# Exploring a minibinder interface on a Casjensviridae sulfotransferase family protein

The target is a sulfotransferase family protein from Casjensviridae, possibly a single domain of it.

Target sequence: MAYEHLTIMLSLPRSRSAWMAEFLRVPGVVDTLHNPLQQCGSIDELGGKIDALTAGRVFVSDVAALFFFDQLVVRFPGAKFLIVHRPAREVAHSMEKLGIVPPLDLRKAEKQLVDIASGIRHNDWVLAGSYFELHNPTLLSAIFKFVSGQVVSPRHLHTMMARNVQVPLQEQIARTDIQKQRLLFGKAKIIH

Starting minibinder: MSFNLFEGMSPKKNLAFQLFQEVDHWSEVLDELKAQGGKVSKEEIKLVEEAQELYKELYNEVRS

Folding the sequences together gives this model.
């Protein structure tokens, strides 16, 4: 089964992957999933979530995707990859400001990301861009075209560059309360 | 919860990574809400800050 309609973002954490999912969401044209692997026990389950979507194009952003790259290539033949590169030192600095230590080797992950971007002869299925250029309308337009096959409207581009996020805040907060209860009960069982 | 997504990773490490993804997500949401200035109520920003702090606390605890 060909997945030429699927684009998967590869990045380190702290690379605006939630914003990217909202930027690329186009009702009826592009369905987007953010961090769907949190809800999956296997890559095949991710395939089930993707196959259930009805738009002509699908975009997935998930911080975990980089670590499953080889499996994603095999499972989703014809899928495209969007690479957003933020240097490991900048990601580490962002995490330090948050007061957290990374759960992964950021330098190793960055090397893998750069190797994927530079080592592929078939550039039509990979688009790579710098995190520091995510304010650049030329890059954003290229990303939008790469994922959706459409030219981004100037109004949509302006709205998203102004950070007018359309994430449903009440639904996100309600999900947090549910996750809090699940994590507290799961923590007690898992840690012991 | 998916304890088996990262084959060869302990359930504790898998949980820590899932918590880390929540920290990453909520920190990004908070940054974007603050960039909107006075368009979002202080109460909504406070709720997102509470979510971010909760996941940071859980992550730091589970990770150790």
């Amino acid at each position: 089964m060909a997945y030429e309609h699927l684009t998967i973002m590869l990045s380190l954490p702290r690379s605006r992957s939630a914003w990217m999912a909202e930027f690329l969401r186009v009702p009826g044209v592009v369905d987007t999933l953010h961090n769907p692997l949190q809800q999956c026990g296997s890559i095949d389950e991710l395939g089930g979530k993707i196959d259930a979507l009805t738009a002509g194009r699908v975009f997935v952003s998930d911080v975990a995707a980089l670590f499953f790259f080889d499996q994603l290539v095999v499972r989703f033949p014809g899928a495209k990859f969007l690479i957003v590169h933020r240097p490991a030192r900048e990601v580490a600095h962002s995490m330090e400001k948050l007061g957290i230590v990374p759960p992964l080797d950021l330098r190793k992950a960055e090397k893998q990301l750069v190797d994927i971007a530079s080592g592929i002869r078939h550039n039509d299925w990979v688009l790579a861009g710098s995190y520091f250029e995510l304010h650049n309308p030329t890059l954003l337009s290229a990303i939008f075209k790469f994922v959706s096959g459409q030219v981004v409207s100037p109004r949509h581009l302006h709205t998203m560059m102004a950070r007018n996020v359309q994430v449903p805040l009440q639904e996100q907060i309600a999900r947090t309360d549910i996750q809090k209860q699940r994590l507290l009960f799961g923590k007690a069982k898992i840690i012991h | 919860m998916s304890f088996n997504l990262f084959e060869g990773m302990s359930p504790k490490k898998n949980l820590a990574f899932q918590l880390f993804q929540e920290v990453d997500h909520w920190s990004e949401v908070l940054d974007e809400l603050k960039a909107q200035g006075g368009k979002v109520s202080k109460e909504e920003i406070k709720l997102v800050e509470e979510a971010q702090e909760l996941y940071k606390e859980l992550y730091n605890e589970v990770r150790s």

All structures and binding outcomes described here are computed predictions, not measurements.

## The binder's N-terminal end

The first variant carries Ser2→Gln and ranks about level with its parent, the starting design. In the binder's opening loop, Ser2 only grazes the target between Gln38 and Gly41. The longer glutamine forms hydrogen bonds to the target's Glu45 and the backbone of Gly41. Such bonds may be worth little at a chain end, where water competes for them. The parent stays.

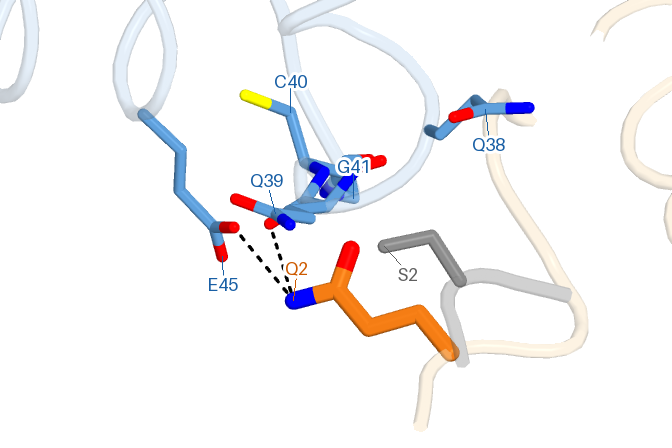
Ser2→Gln beside target Gly41 and Glu45, with the old side chain in gray, the new one in orange and target residues in blue. Each close-up shows one of several predicted models, with close polar atoms joined by dashes; the description keeps to bonds found in a majority of the models.

Leu15→Gln, in the binder's first helix, leaves predicted affinity essentially unchanged. Leucine rests against the target's Ile190, whereas glutamine finds no lasting partner, and binder Tyr55 also loses touch with target Leu183. These hydrophobic contacts seem dispensable in this parent, but the mutation offers no gain and is not kept.

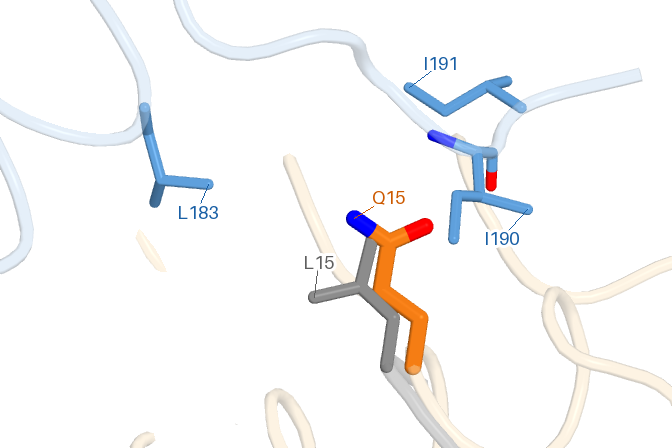
Leu15→Gln with target Leu183, Ile190 and Ile191.

## Around the target's Pro103 and Asn35

Phe17→Tyr + His25→Arg + Leu54→Lys has a strongly negative predicted effect. In the parent, Phe17 lies against the target's Ala64, Phe67 and Pro103, His25 hydrogen-bonds to target His34 and Gln172, and Leu54 meets target Lys180. The variant cannot be placed reliably on the target, so its contacts are unknown. A hydroxyl among nonpolar groups or a long cation in place of histidine could be disruptive, but no single mutation can be blamed.

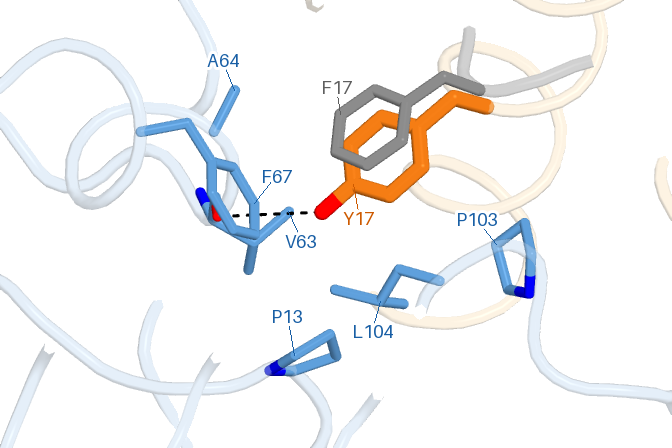
Phe17→Tyr among target Ala64, Phe67 and Pro103.

With Tyr59→Arg, in the second helix, the design ranks far lower than the parent. The tyrosine lies across Ile100, Val101 and Pro103 in a target loop and hydrogen-bonds to the backbone of Val101. With arginine, no dependable binding arrangement emerges. Since this is a lone mutation, the position clearly matters: a flexible, charged side chain is probably a poor substitute for a ring covering a hydrophobic loop.

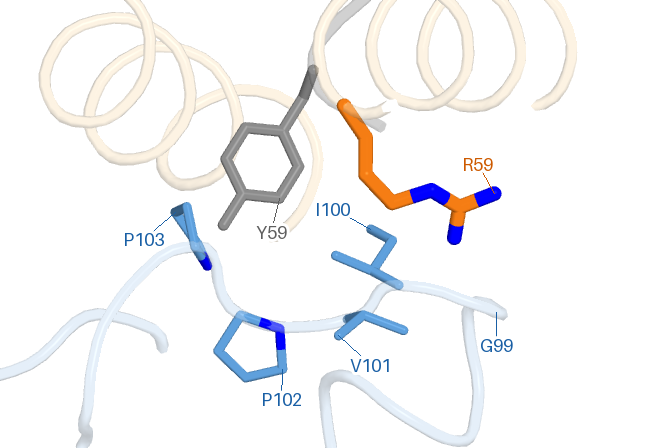
Tyr59→Arg beside the target loop from Gly99 to Pro103.

Predicted affinity decreases sharply with Gln21→Asn + Asn60→Gln + Arg63→Phe. Binder Gln21 hydrogen-bonds to the target's Asn35 and Asp62, while the shorter asparagine merely rests on target Val63. Position 60 stays marginal, and Phe63 trades arginine's bond to the backbone of target Pro102 for contact with Pro103. Binder Glu22 and His25 also lose their bonds to target Gln38 and Gln172, respectively. A weakened polar network is a plausible cause, although the mutations are not tested separately.

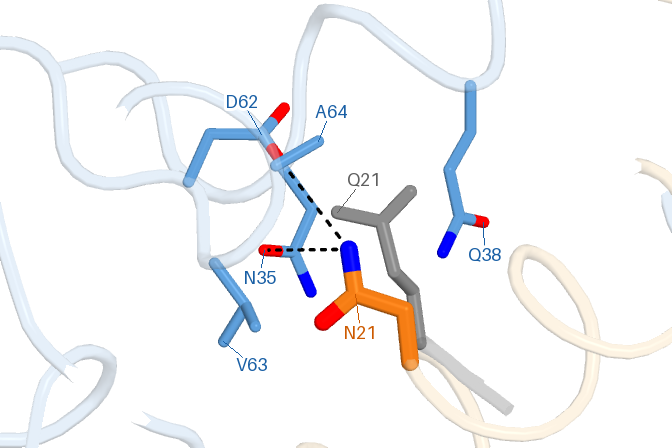
Gln21→Asn with target Asn35, Gln38, Asp62 and Val63.

## The target's arginines and C-terminal stretch

Glu32→Asp, in the first helix, ranks higher than the parent. Glutamate lies against the target's Trp19 and Val165 without forming a salt bridge. Aspartate keeps the Val165 contact and pairs with target Arg16 and Arg163. The charge is the same, so the gain probably comes from where the shorter side chain holds it. Elsewhere, binder Val48 picks up target Leu169, while Phe17 loses target Phe67 and Glu22 loses its bond to target Gln38. This variant becomes the parent.

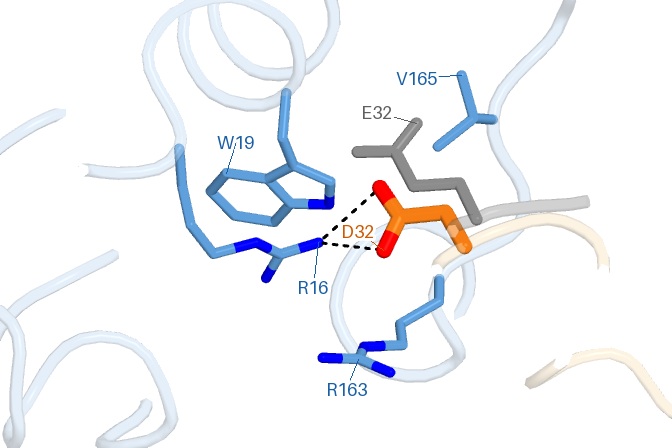
Glu32→Asp among target Arg16, Trp19, Arg163 and Val165.

Adding Gln18→Ala + Asp31→Glu + Leu54→Phe increases predicted affinity. In the current parent, Asp31 only skims the target's Arg14, and Leu54 has no stable partner. The longer Glu31 makes a salt bridge to Arg14, and Phe54 reaches target Lys180 and Leu184, while position 18 gives up a backbone hydrogen bond to target Gln38. Binder Glu22 and Trp26 gain bonds to target Gln179 and Thr176, respectively. Better charge pairing and fuller packing may both contribute. All three mutations pass into the new parent.

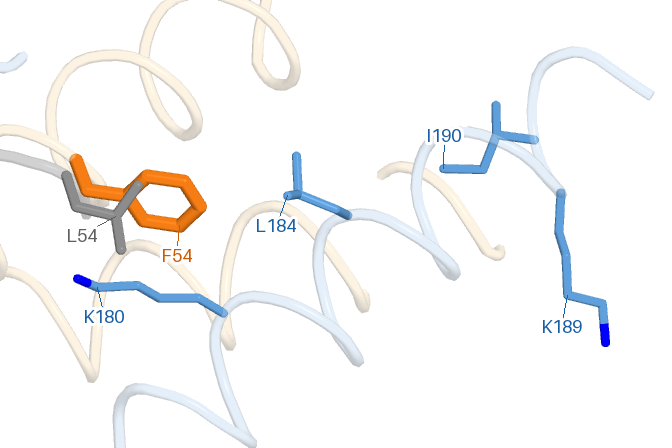
Leu54→Phe with target Lys180 and Leu184.

## Along the helices and the opening loop

The predicted effect of Glu44→Asp is neutral. Both side chains, early in the second helix, touch the target's Leu169. Aspartate adds a hydrogen bond to target Gln170, while binder Leu15 slips away from target Ile190. The changes may cancel, or each may simply be minor. The parent keeps its glutamate.

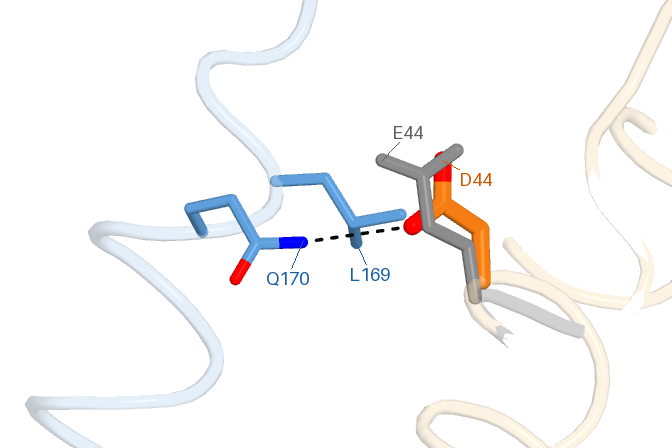
Glu44→Asp next to target Leu169 and Gln170.

Ser27→Ala ranks alongside the parent. Either small residue sits against the target's Leu98 from the first helix, and no other contacts change. The serine hydroxyl therefore appears to contribute little. With nothing gained from alanine, Ser27 remains.

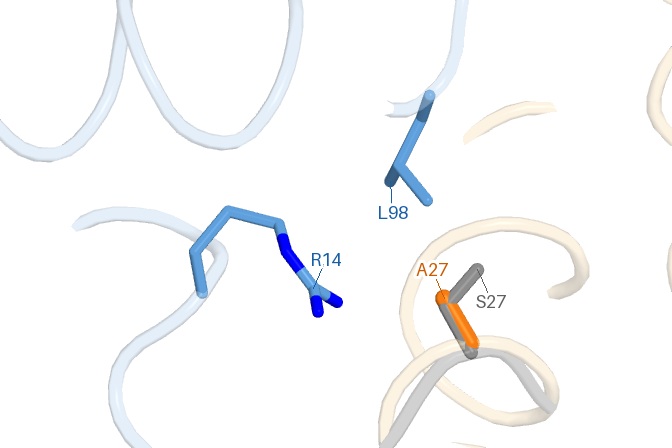
Ser27→Ala with target Arg14 and Leu98.

Ala51→Ile makes no appreciable difference to predicted affinity. Alanine hardly reaches the target from the second helix, whereas isoleucine meets its Ile173, Thr176 and Lys180. Binder Ala18 gains contact with target Gln38, but Leu58 loses target Leu183. There is evidently room for a larger side chain, though it may redistribute packing more than improve it. The mutation is left behind.

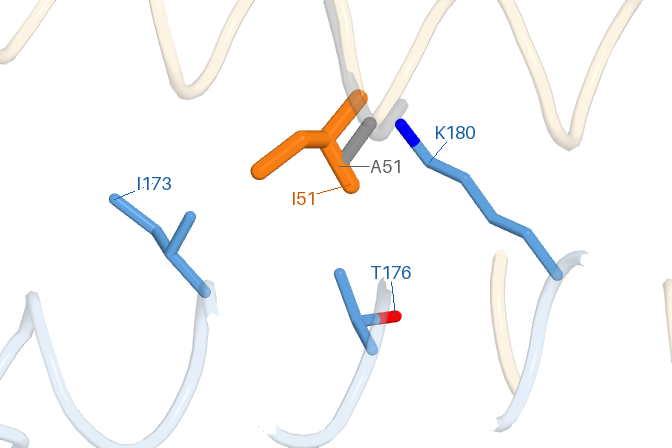
Ala51→Ile facing target Ile173, Thr176 and Lys180.

Back in the opening loop, Phe3→Trp leaves the ranking about where it was. Phenylalanine brushes the target's Phe67 and Gln112, while tryptophan settles against target Gln38. A change of partner with so little consequence suggests that this position is not an anchor. The parent is unchanged.

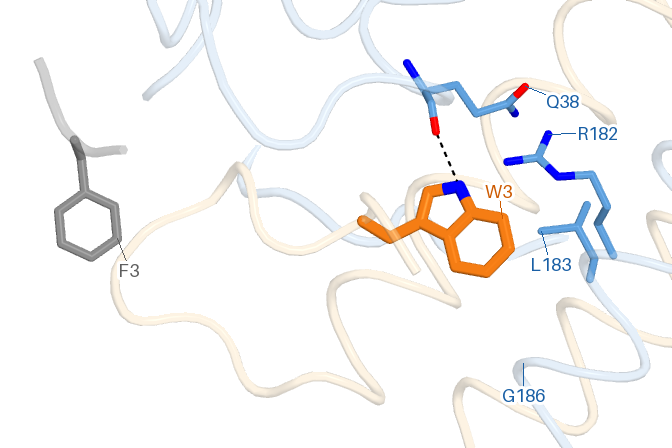
Phe3→Trp near target Gln38, Arg182 and Leu183, with the old binder overlaid on the new pose.

## Around the target's Pro13, Arg14 and Thr176

Phe20→Trp + Ser27→Tyr + Phe54→Met ranks far lower than the parent. Binder Phe20 normally nestles among the target's Pro13, Met95, Ile100, Pro103 and Leu104, with Ser27 against target Leu98 and Phe54 against target Lys180 and Leu184. The variant's modelled placement is too uncertain to interpret. Larger rings at positions 20 and 27 might crowd the interface, but losing the ring at 54 could also matter.

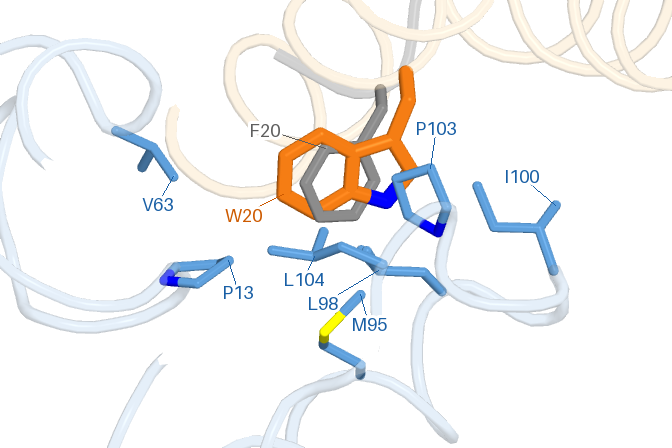
Phe20→Trp among target Pro13, Met95, Ile100, Pro103 and Leu104.

For Phe3→Glu + Phe20→Asp + Lys56→Val, the predicted effect is negative. Asp20 forms a salt bridge with the target's Arg14 and still touches Pro103, but abandons the rest of the hydrophobic pocket. Val56 exchanges lysine's bond to the backbone of target Leu98 for contact with Ile100, and position 3 stays peripheral. Binder Glu31 gains a salt bridge to target Arg163, while Glu22 loses its bond to target Gln179. The new charge pairs probably cannot repay the lost packing, though position 20 is not tested alone.

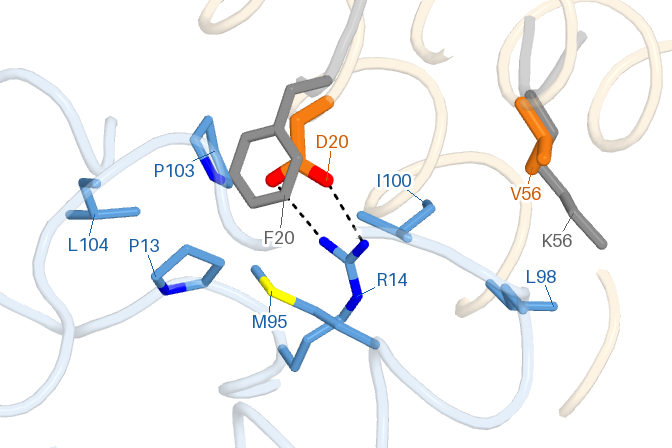
Phe20→Asp + Lys56→Val with target Arg14, Leu98, Ile100 and Pro103.

Phe17→Leu + Asp24→Glu + Ala35→Gly brings a large decrease in predicted affinity. Leu17 scarcely reaches the target's Ala64 and Pro103, which phenylalanine covered. Gly35 loses contact with target Arg163, and glycine also tends to destabilize helices. Glu24 retains the salt bridge to target Arg14, but its own backbone no longer bonds to that residue. Nearby, binder Phe20 loses target Leu104 and His25 loses its bond to target His34. Several losses along the first helix may be adding up.

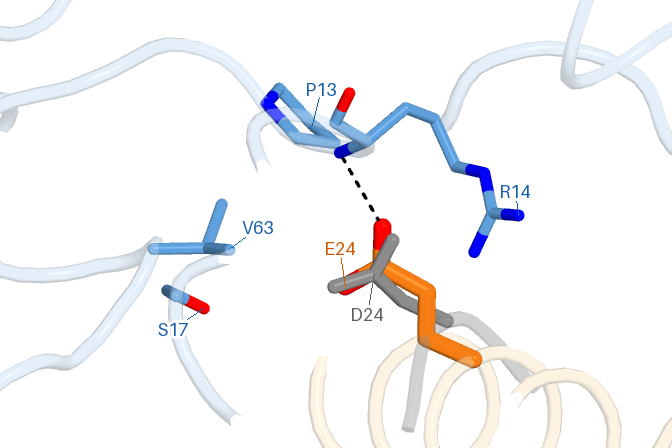
Asp24→Glu with target Pro13, Arg14, Ser17 and Val63.

The single mutation Tyr55→Ser ranks lower than the parent. From the second helix, tyrosine hydrogen-bonds to the target's Thr176 and lies along its Gln179, Lys180 and Leu183. Serine holds on to none of them, and binder Trp26 and Ala35 lose target Ile173 and Arg163, respectively. A backbone bond from Ala18 to target Gln38 does not make up the difference. A hydroxyl apparently achieves little here without the ring's reach and surface.

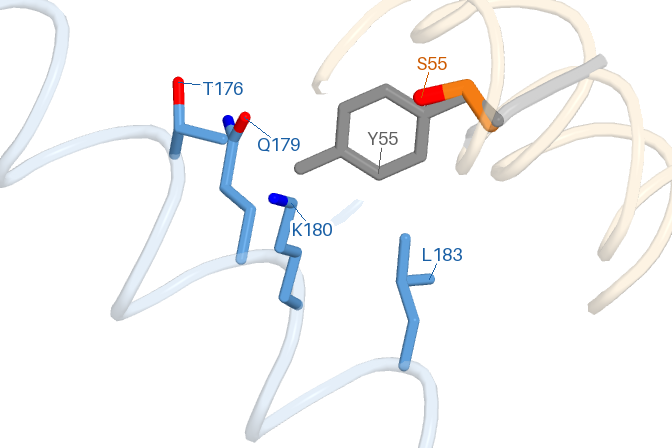
Tyr55→Ser facing target Thr176, Gln179, Lys180 and Leu183.

With Asp24→Glu + Asn60→Phe + Glu61→Asp, the predicted effect is strongly negative. Phe60 gains contact with the target's Ile100, and Asp61 keeps the salt bridge to target Lys187 but no longer lies against it. Glu24 loses both the salt bridge and its own backbone bond to target Arg14. Binder Glu28 loosens from target Arg16 and Ala18, and Phe20 again loses target Leu104. Both variants containing Glu24 fall far behind, hinting that its extra length disturbs a close fit, although each carries other mutations.

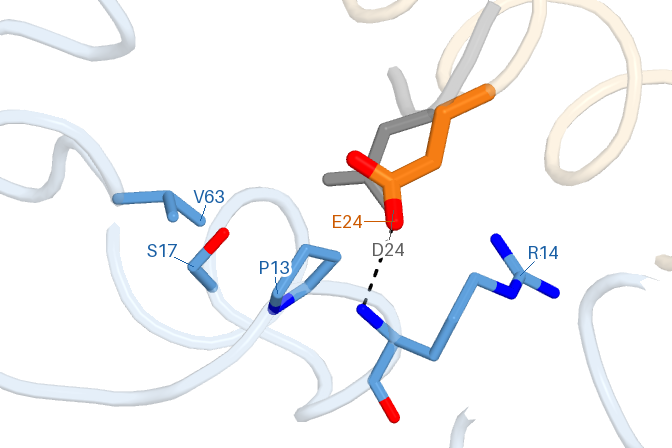
Asp24→Glu in this variant, beside target Pro13, Arg14 and Ser17.

## The whole interface

The best design carries Gln18→Ala + Asp31→Glu + Glu32→Asp + Leu54→Phe. It ranks higher than the starting design, and its interface is predicted with confidence.

Final sequence: MSFNLFEGMSPKKNLAFALFQEVDHWSEVLEDLKAQGGKVSKEEIKLVEEAQEFYKELYNEVRS

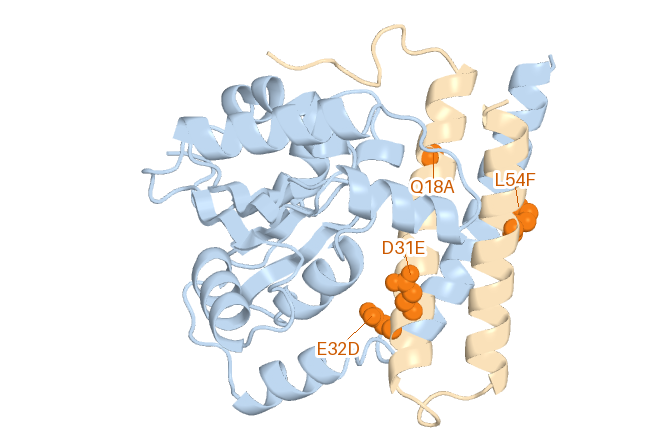
The final complex, with the target in pale blue, the binder in pale orange and side chains that differ from the start as orange spheres.

The predictions favor acidic side chains of well-matched length facing the target's Arg14, Arg16 and Arg163. Binder Asp32 is the clearest case, since it improves the ranking on its own. Glu31 and Asp24 also appear suitable, though that evidence comes from combined mutations. In the modelled complex, binder Gln21, His25 and Glu28 extend this polar face with hydrogen bonds.

They also favor aromatic residues against the target's nonpolar surfaces. Single mutations support binder Tyr59 on the target loop around Val101, and Tyr55 on the target helix around Thr176. Combined mutations point less directly to phenylalanine at binder positions 17, 20 and 54. Positions 2, 3, 15, 27, 44 and 51 tolerate the single substitutions tried, and extra contacts there bring no predicted gain.

The changes to avoid, by these predictions, are arginine at binder position 59 and serine at 55. More tentatively, a binder for this target should not lengthen Asp24, shorten Gln21, or replace Phe20 with a bulkier or charged side chain.